# Antibody substitutions at a helical site on a TACK group nuclease-domain protein

An antibody binding this site must cover exposed aromatic and aliphatic side chains while accommodating the glutamates and polar backbone around them. The largely helical surface belongs to a Phage-Barnase-EndoU-ColicinE5/D-RelE like nuclease 2 domain-containing protein from the TACK group.

Target: MPFVFETAAYDGKIIRLTETQWLHVVFFHPELEGEQKKMKEVLENPEIVVRGATEDTKICYKFYPSTPVASKYLAVVVKVLDREGFIVTSYFTEGVRRGEVLWRKTAS

Starting Fv: VH: EVQLVESGGGLVQPGGSLRLSCAASGFTFSKYIMTWVRQAPGKGLEWVSYIIKSSSLTYYADSVKGRFTISRDNSKNTLYLQMNSLRAEDTAVYYCARLTTTRSGKYLDVWGQGTLVTVSS VL: DIQMTQSPSSLSASVGDRVTITCQASQDIGKGLNWYQQKPGKAPKLLIYDASKLQTGVPSRFSGSGSGTDFTFTISSLQPEDIATYYCQQYGRLPLTFGQGTKVEIK

Modelled complex:
Amino acid sequence: MPFVFETAAYDGKIIRLTETQWLHVVFFHPELEGEQKKMKEVLENPEIVVRGATEDTKICYKFYPSTPVASKYLAVVVKVLDREGFIVTSYFTEGVRRGEVLWRKTAS
Amino acid sequence: EVQLVESGGGLVQPGGSLRLSCAASGFTFSKYIMTWVRQAPGKGLEWVSYIIKSSSLTYYADSVKGRFTISRDNSKNTLYLQMNSLRAEDTAVYYCARLTTTRSGKYLDVWGQGTLVTVSS
Amino acid sequence: DIQMTQSPSSLSASVGDRVTITCQASQDIGKGLNWYQQKPGKAPKLLIYDASKLQTGVPSRFSGSGSGTDFTFTISSLQPEDIATYYCQQYGRLPLTFGQGTKVEIK
Repeated sequence: MPFVFETAAYDGKIIRLTETQWLHVVFFHPELEGEQKKMKEVLENPEIVVRGATEDTKICYKFYPSTPVASKYLAVVVKVLDREGFIVTSYFTEGVRRGEVLWRKTAS
Repeated sequence: EVQLVESGGGLVQPGGSLRLSCAASGFTFSKYIMTWVRQAPGKGLEWVSYIIKSSSLTYYADSVKGRFTISRDNSKNTLYLQMNSLRAEDTAVYYCARLTTTRSGKYLDVWGQGTLVTVSS
Repeated sequence: DIQMTQSPSSLSASVGDRVTITCQASQDIGKGLNWYQQKPGKAPKLLIYDASKLQTGVPSRFSGSGSGTDFTFTISSLQPEDIATYYCQQYGRLPLTFGQGTKVEIK
């Protein structure tokens, strides 16, 4: 299965974006075309991580002052397995999903 | 006027190759996902392939994967379909179509008139 | 892949009749469904998108409804120029898939 990228996320897990999943993201969220680098940055250095719709999903968020749309948060949804995970989807959004906070960047 | 015009169809033997072209005009070609859709004689529509604006990502129906290659030249406003290892079941009219995306939908709003590919001994 | 099943495969009706075509998806596609008209020898033409929204320039006798897996396309009063094959097409999931078509003829 070819990968667009893989990276070690904020928690040390290896997270992968497959070509099929990238095609899905761009098809449904066309403003993300060309934004793979930001998606990687969100995984490596999120501001906040919340539980997704299921126990095995989480959503990583990061704020970007300059984006191709009005929404300034980039959300990256990840399905998490034991020591690895895969990007399920990604989109720009106005705010962070309500729910269980799994991780938050601490003020230095 | 928004227009798509296919060319390059014809008669070819099984195992042969053809290259289809689709000339686009009247819109900013580079901003759209482009597709190929085919229709066998007397049959329904079958999606074949699409290509995103940057040409970095392509998708193929399983029936053509590994044999067909979609490409685009944004400087020439042209979409291509390279068809190799052709089989009788590839006989169809091939349409190029533009995929328009809005907040409320994704749809094929502009189609060419098609070009016929016949694969026969 | 999502299978799209249209019913009926063909029908004949009189001018002025109400015509109904159904389309069933094998999985939930939300409102991600379009309807196309294809006249003999012509390319398909978009009529309805997002299950129920009328494309610009399409007569109001055409309508669509539904969500999830069950969708309906209606011609409220069939006209002679409506002789065509009608296709549903889903975009709720990749790959994009079409129904097998419904041929509409005048009695």

All structures and binding outcomes are computed, with no experimental support. H: and L: mark the antibody's heavy and light chains, unprefixed residues belong to the target, and numbering is sequential along each chain. Each mutant is built on, and compared with, the best design so far, called the template.

## H:Thr58→Ala

With H:Thr58→Ala present, the antibody's hold is predicted to tighten. The starting Fv cannot be placed reliably, whereas the mutant docks with H:Ala58, in CDR-H2, grazing Leu23. So small a contact does not explain the gain. The mutant becomes the template.

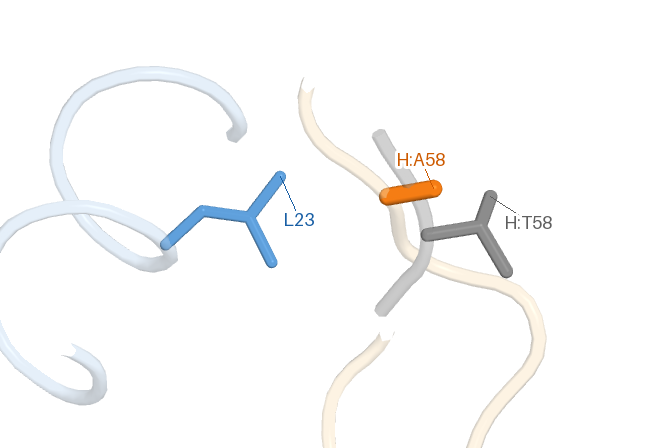
H:Thr58→Ala beside Leu23, with the old side chain gray, the new one orange and the target blue. In every panel, a dashed line is a polar contact in that particular model; only those that persist from model to model count as bonds in the text.

## L:Leu94→Arg

If tested, L:Leu94→Arg is expected to fall far behind the template. This CDR-L3 leucine rests against His24, Phe27 and Phe28, and arginine leaves no dependable binding mode. The aromatic cluster probably accommodates a long, charged side chain poorly.

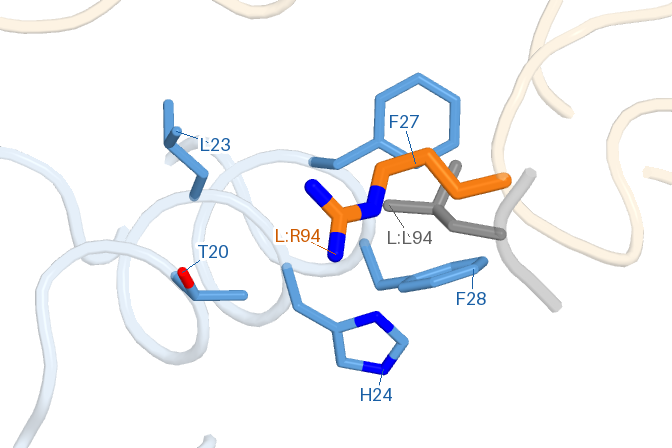
L:Leu94→Arg near His24, Phe27 and Phe28.

## H:Tyr50→Asn and L:Tyr91→Phe

Between this pair and the template, predicted binding favors the template. H:Tyr50 contacts Leu23 and Phe27 and hydrogen-bonds to the Leu23 backbone, while L:Tyr91 only brushes Phe27 and Phe28. The mutant's placement is uncertain, plausibly because asparagine cannot replace the ring, although neither substitution is isolated.

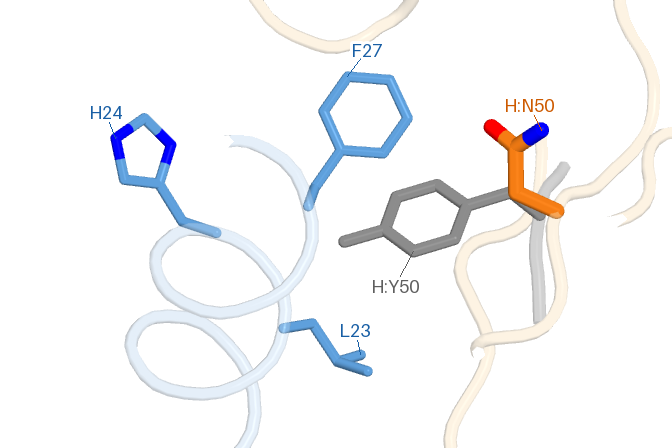
H:Tyr50→Asn near Leu23, His24 and Phe27.

## H:Leu57→Phe, H:Ala58→Gln, L:Leu94→Lys and L:Leu96→Ile

With these substitutions, the modelled hold loosens greatly. In the template, H:Leu57 covers Glu19, Trp22 and Leu23, and both light-chain leucines meet Phe27. No credible complex remains. The charge at L:94 is one suspect, given the arginine result.

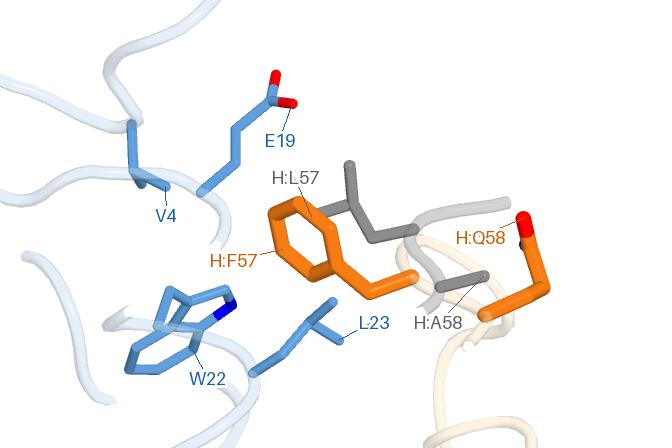
H:Leu57→Phe and H:Ala58→Gln near Glu19, Trp22 and Leu23.

## H:Thr101→Asn

H:Thr101→Asn is expected to come out ahead of the template. This CDR-H3 position keeps its Pro30 contact and gains a hydrogen bond to the Phe27 backbone, probably because the amide reaches farther than the hydroxyl. H:Lys106 shifts its hydrogen bond from the Phe28 backbone to that of Phe27, L:Tyr91 settles against Phe27, and H:Ile52 leaves Val26. The substitution is kept.

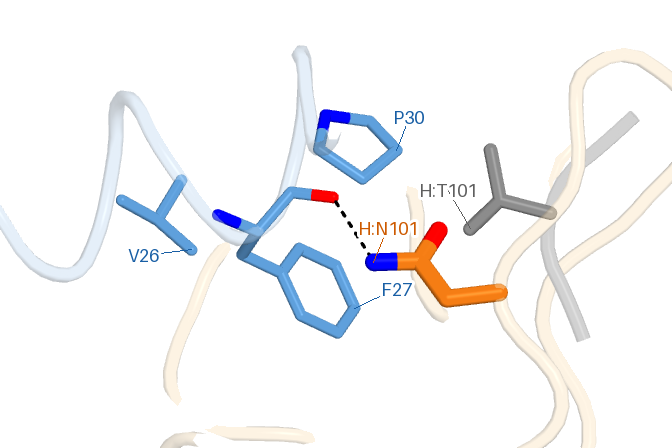
H:Thr101→Asn near Val26, Phe27 and Pro30.

## H:Lys53→His

Against H:Lys53→His, the template has the predicted advantage. Both CDR-H2 residues touch Glu33, but a side-chain hydrogen bond replaces the backbone one. Packing of H:Tyr50 on Leu23 and L:Tyr91 on Phe27 also lapses. Mostly neutral histidine may complement the carboxylate less well than lysine.

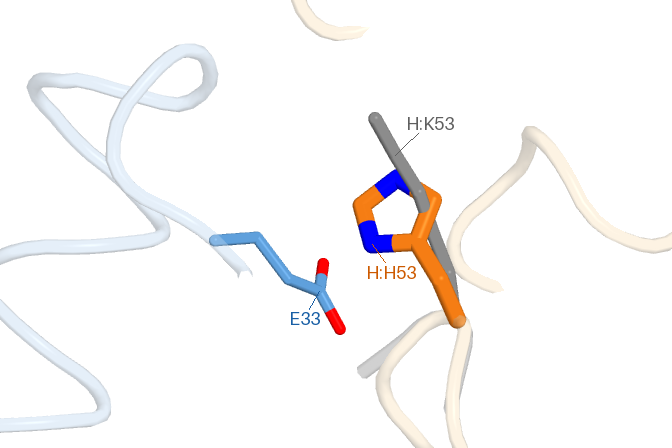
H:Lys53→His beside Glu33.

## H:Leu57→Phe, H:Asn101→Gly, L:Gly92→Asp and L:Leu94→Trp

Provided all four are present, the hold is predicted to loosen sharply. No well-defined pose emerges. Glycine removes the amide that bonds to Phe27, and tryptophan may crowd His24, Phe27 and Phe28, but their effects cannot be separated.

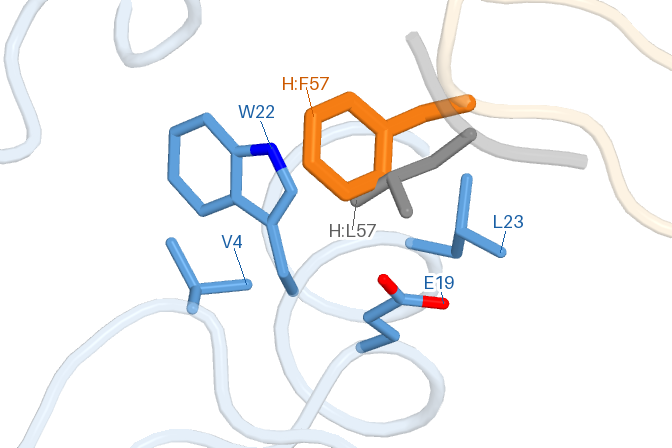
H:Leu57→Phe near Val4, Glu19, Trp22 and Leu23.

## H:Asn101→Val, L:Arg93→Leu and L:Leu94→Phe

This mutant is expected to trail the template by a wide margin. Its docking is unresolved. L:Arg93 only skims Phe28 in the template, so the lost H:Asn101 amide and the extra bulk at L:94 seem likelier causes.

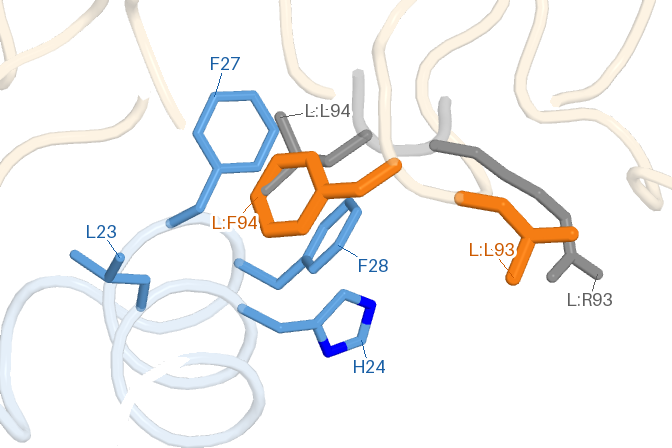
L:Leu94→Phe and L:Arg93→Leu near His24, Phe27 and Phe28.

## H:Tyr59→Ser and L:Gly92→Pro

In computed binding, the template beats this pair. H:Tyr59 lies across Leu23 and His24, whereas serine scarcely reaches Leu23, and L:92 remains marginal to Phe28. H:Lys106 returns its hydrogen bond to Phe28, L:Tyr91 loses its Phe27 packing, and H:Ile52 regains Val26. Reduced cover of Leu23 may contribute to the decline.

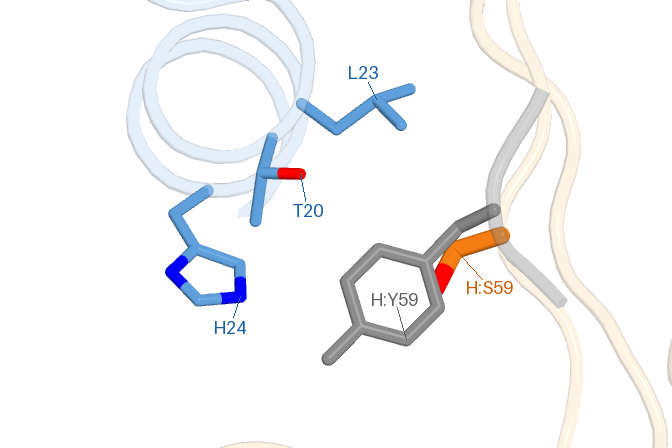
H:Tyr59→Ser near Thr20, Leu23 and His24.

## H:Tyr50→Glu, H:Leu99→Ile, H:Lys106→Asp and L:Tyr91→Leu

With this set, the predicted hold is much looser. The original residues together engage Leu23, Phe27 and Phe28, and the mutant finds no convincing orientation. Two new carboxylates probably suit these nonpolar side chains and backbone carbonyls poorly.

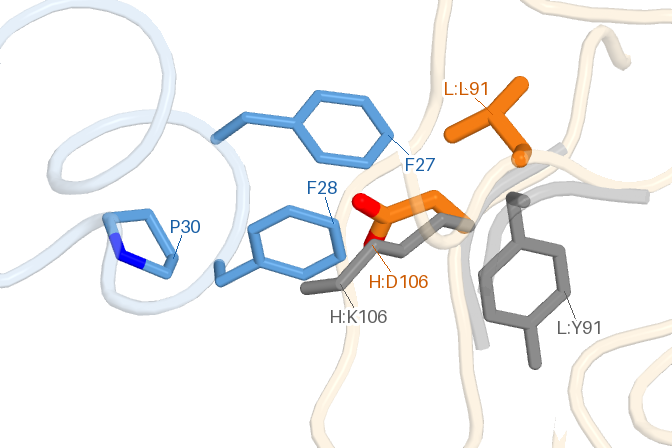
H:Lys106→Asp and L:Tyr91→Leu, overlaid on the template's pose, near Phe27, Phe28 and Pro30.

## H:Ala58→Tyr, H:Tyr59→Phe, H:Lys106→Thr and L:Arg93→Asn

If tested, this combination is expected to finish far behind the template. It cannot be positioned with confidence. H:Lys106 lies along Phe27 and Phe28 and bonds to the Phe27 backbone; threonine is probably too short for this, though the other substitutions may also matter.

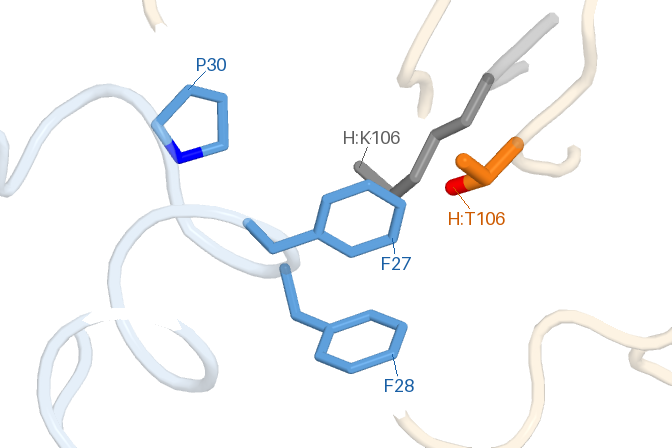
H:Lys106→Thr near Phe27, Phe28 and Pro30.

## H:Ile33→Trp, H:Lys53→Arg, H:Ser54→Ile and H:Leu57→Tyr

Against the template, the predicted advantage goes to the mutant. In CDR-H1, H:Ile33 makes no lasting contact, whereas the larger indole covers Val26 and Phe27 and hydrogen-bonds to Glu33. H:Arg53 adds a salt bridge to Glu33, the backbone bonds from H:53 and H:54 persist, and H:Tyr57 reaches Val4. Together these apparently outweigh lost packing of H:Tyr50 on Leu23 and H:Leu99 on Phe27. All four are carried forward.

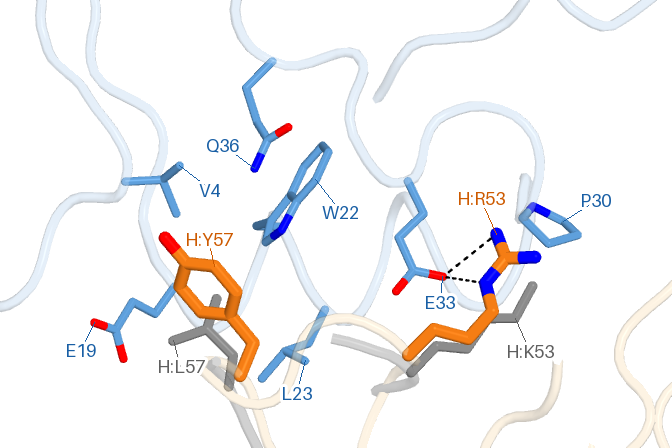
H:Leu57→Tyr and H:Lys53→Arg near Val4, Trp22, Leu23 and Glu33.

## H:Tyr59→Ala, H:Asn101→Ile and L:Arg93→Met

With these three, the modelled hold loosens. Alanine hardly reaches Leu23, and methionine, like arginine, just grazes Phe28. Isoleucine contacts Phe27 and Pro30 but cannot supply the amide's hydrogen bond. H:Tyr50 and H:Lys106 also lose their bonds to the target backbone, and H:Tyr50 leaves Phe27. The new nonpolar contact seems insufficient compensation.

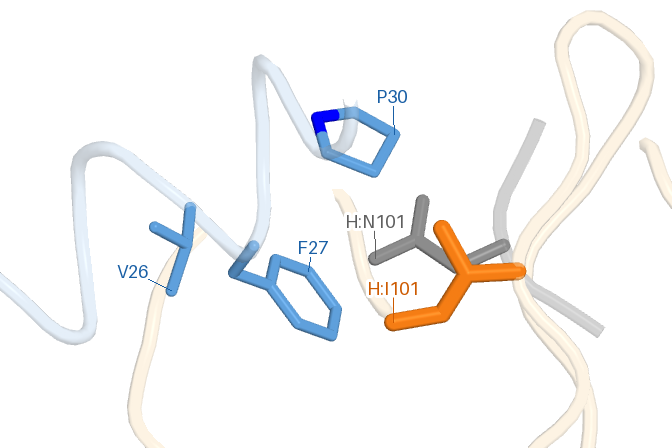
H:Asn101→Ile near Val26, Phe27 and Pro30.

## H:Tyr57→Leu

H:Tyr57→Leu is expected to come out about level with the template. Leucine retains Glu19 and Leu23 but gives up Val4 and Trp22, suggesting that the earlier four-substitution gain depends little on this tyrosine. The template keeps H:Tyr57.

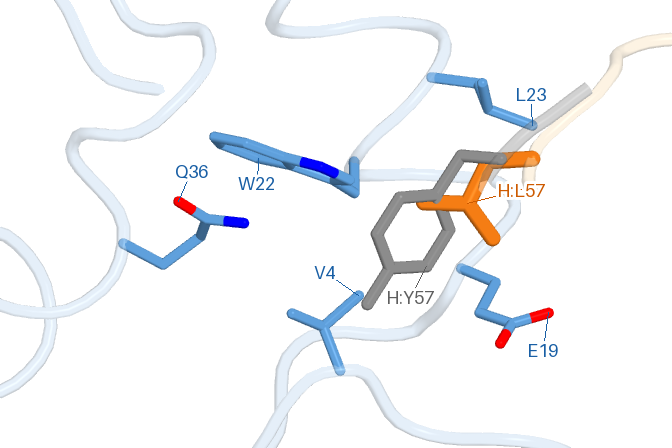
H:Tyr57→Leu near Val4, Glu19, Trp22 and Leu23.

## H:Ser55→Gly, H:Leu99→Phe and L:Gln55→His

Computed binding favors this mutant over the template. H:Leu99 in CDR-H3 only brushes Phe27, whereas phenylalanine packs against it. Neither H:55 nor L:55 contacts the target steadily before or after, so aromatic packing is the likeliest, though unproven, cause. All three enter the template.

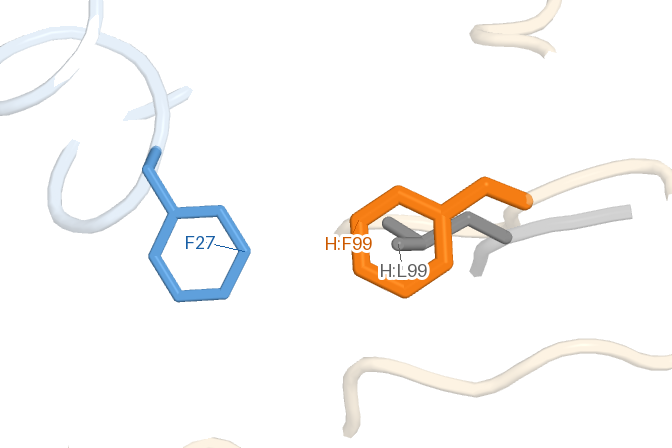
H:Leu99→Phe beside Phe27.

## H:Tyr50→Phe and L:Tyr91→Leu

Provided both are present, the hold is predicted to tighten. H:Phe50 stays on Phe27 but lacks the hydroxyl that bonds to Leu23, and L:Leu91 trades packing on Phe27 for glancing contacts with Phe27 and Phe28. H:Arg103 gains contact with Glu31, while L:Leu94 leaves Phe28. These changes do not clearly explain the gain, but suggest that the hydroxyl at H:50 is dispensable here. Both substitutions are kept.

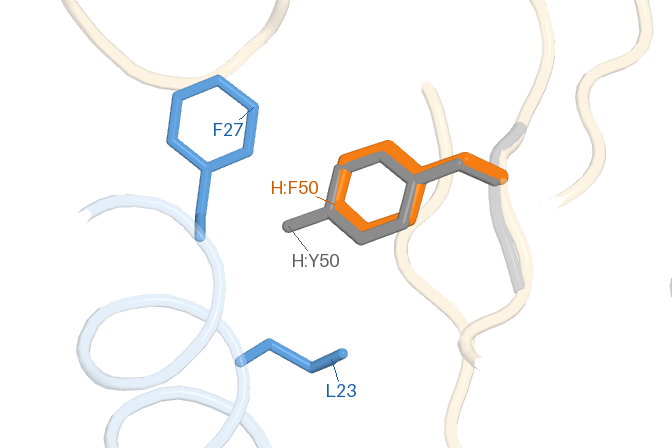
H:Tyr50→Phe near Leu23 and Phe27.

## H:Ile54→Ala, H:Tyr57→Phe, H:Tyr59→His and L:Gly92→Pro

This mutant is expected to fall far short of the template. H:Ala54 keeps the backbone bond to Glu33 but loses isoleucine's packing there, and H:Phe57 loses Leu23. H:His59 still meets Leu23, and L:92 remains peripheral. H:Arg53 gains a bond to the Pro30 backbone as H:Arg103 leaves Glu31. The packing losses may add up, but do not readily explain so large a drop.

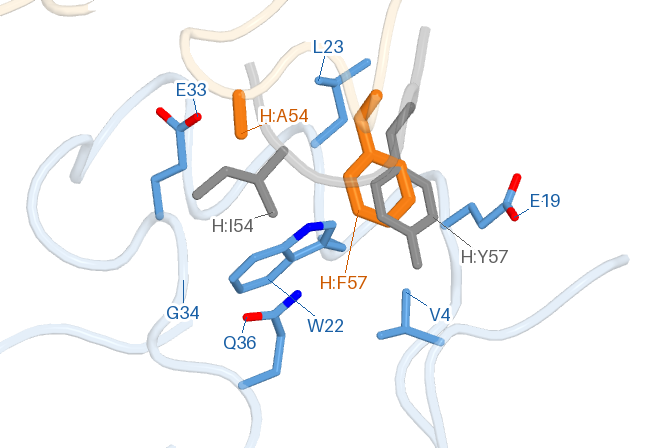
H:Tyr57→Phe and H:Ile54→Ala near Val4, Trp22, Leu23 and Glu33.

## The resulting design and the site's preferences

The best design is the template established by H:Tyr50→Phe and L:Tyr91→Leu. It has a confidently modelled interface and is predicted to bind far better than the starting Fv.

Final Fv: VH: EVQLVESGGGLVQPGGSLRLSCAASGFTFSKYWMTWVRQAPGKGLEWVSFIIRIGSYAYYADSVKGRFTISRDNSKNTLYLQMNSLRAEDTAVYYCARFTNTRSGKYLDVWGQGTLVTVSS VL: DIQMTQSPSSLSASVGDRVTITCQASQDIGKGLNWYQQKPGKAPKLLIYDASKLHTGVPSRFSGSGSGTDFTFTISSLQPEDIATYYCQQLGRLPLTFGQGTKVEIK

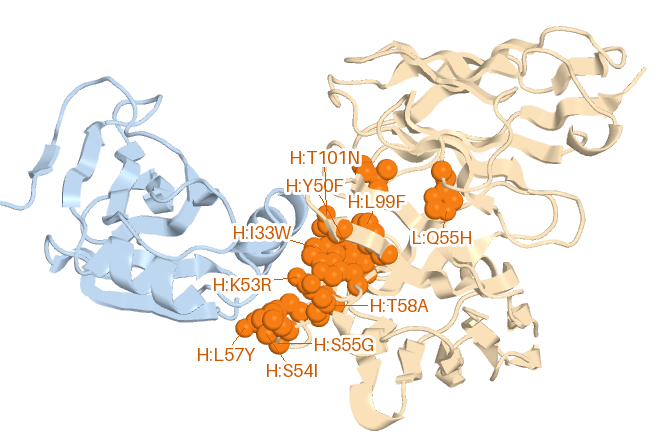
The final complex, with the target pale blue, the antibody pale orange and side chains that differ from the start as orange spheres.

The predictions favor a nonpolar enclosure for Phe27, formed by aromatic H:Trp33, H:Phe50 and H:Phe99 with aliphatic L:Leu94 and L:Leu96. They also favor donors long enough to reach its backbone, as H:Asn101 and H:Lys106 do. At Glu33, the preferred arrangement combines a cation at H:53, the H:Trp33 indole and backbone bonds from H:53 and H:54, flanked by H:Ile52 and H:Ile54. Tyrosine or leucine at H:57 and tyrosine at H:59 cover Leu23.

The predictions most directly disfavor arginine at L:94 and histidine at H:53. Lysine or aromatics at L:94, asparagine or glutamate at H:50, phenylalanine at H:57, small residues at H:59, glycine or aliphatics at H:101, and short side chains at H:106 also merit caution, although they appear only in poorer combinations where individual effects remain unresolved.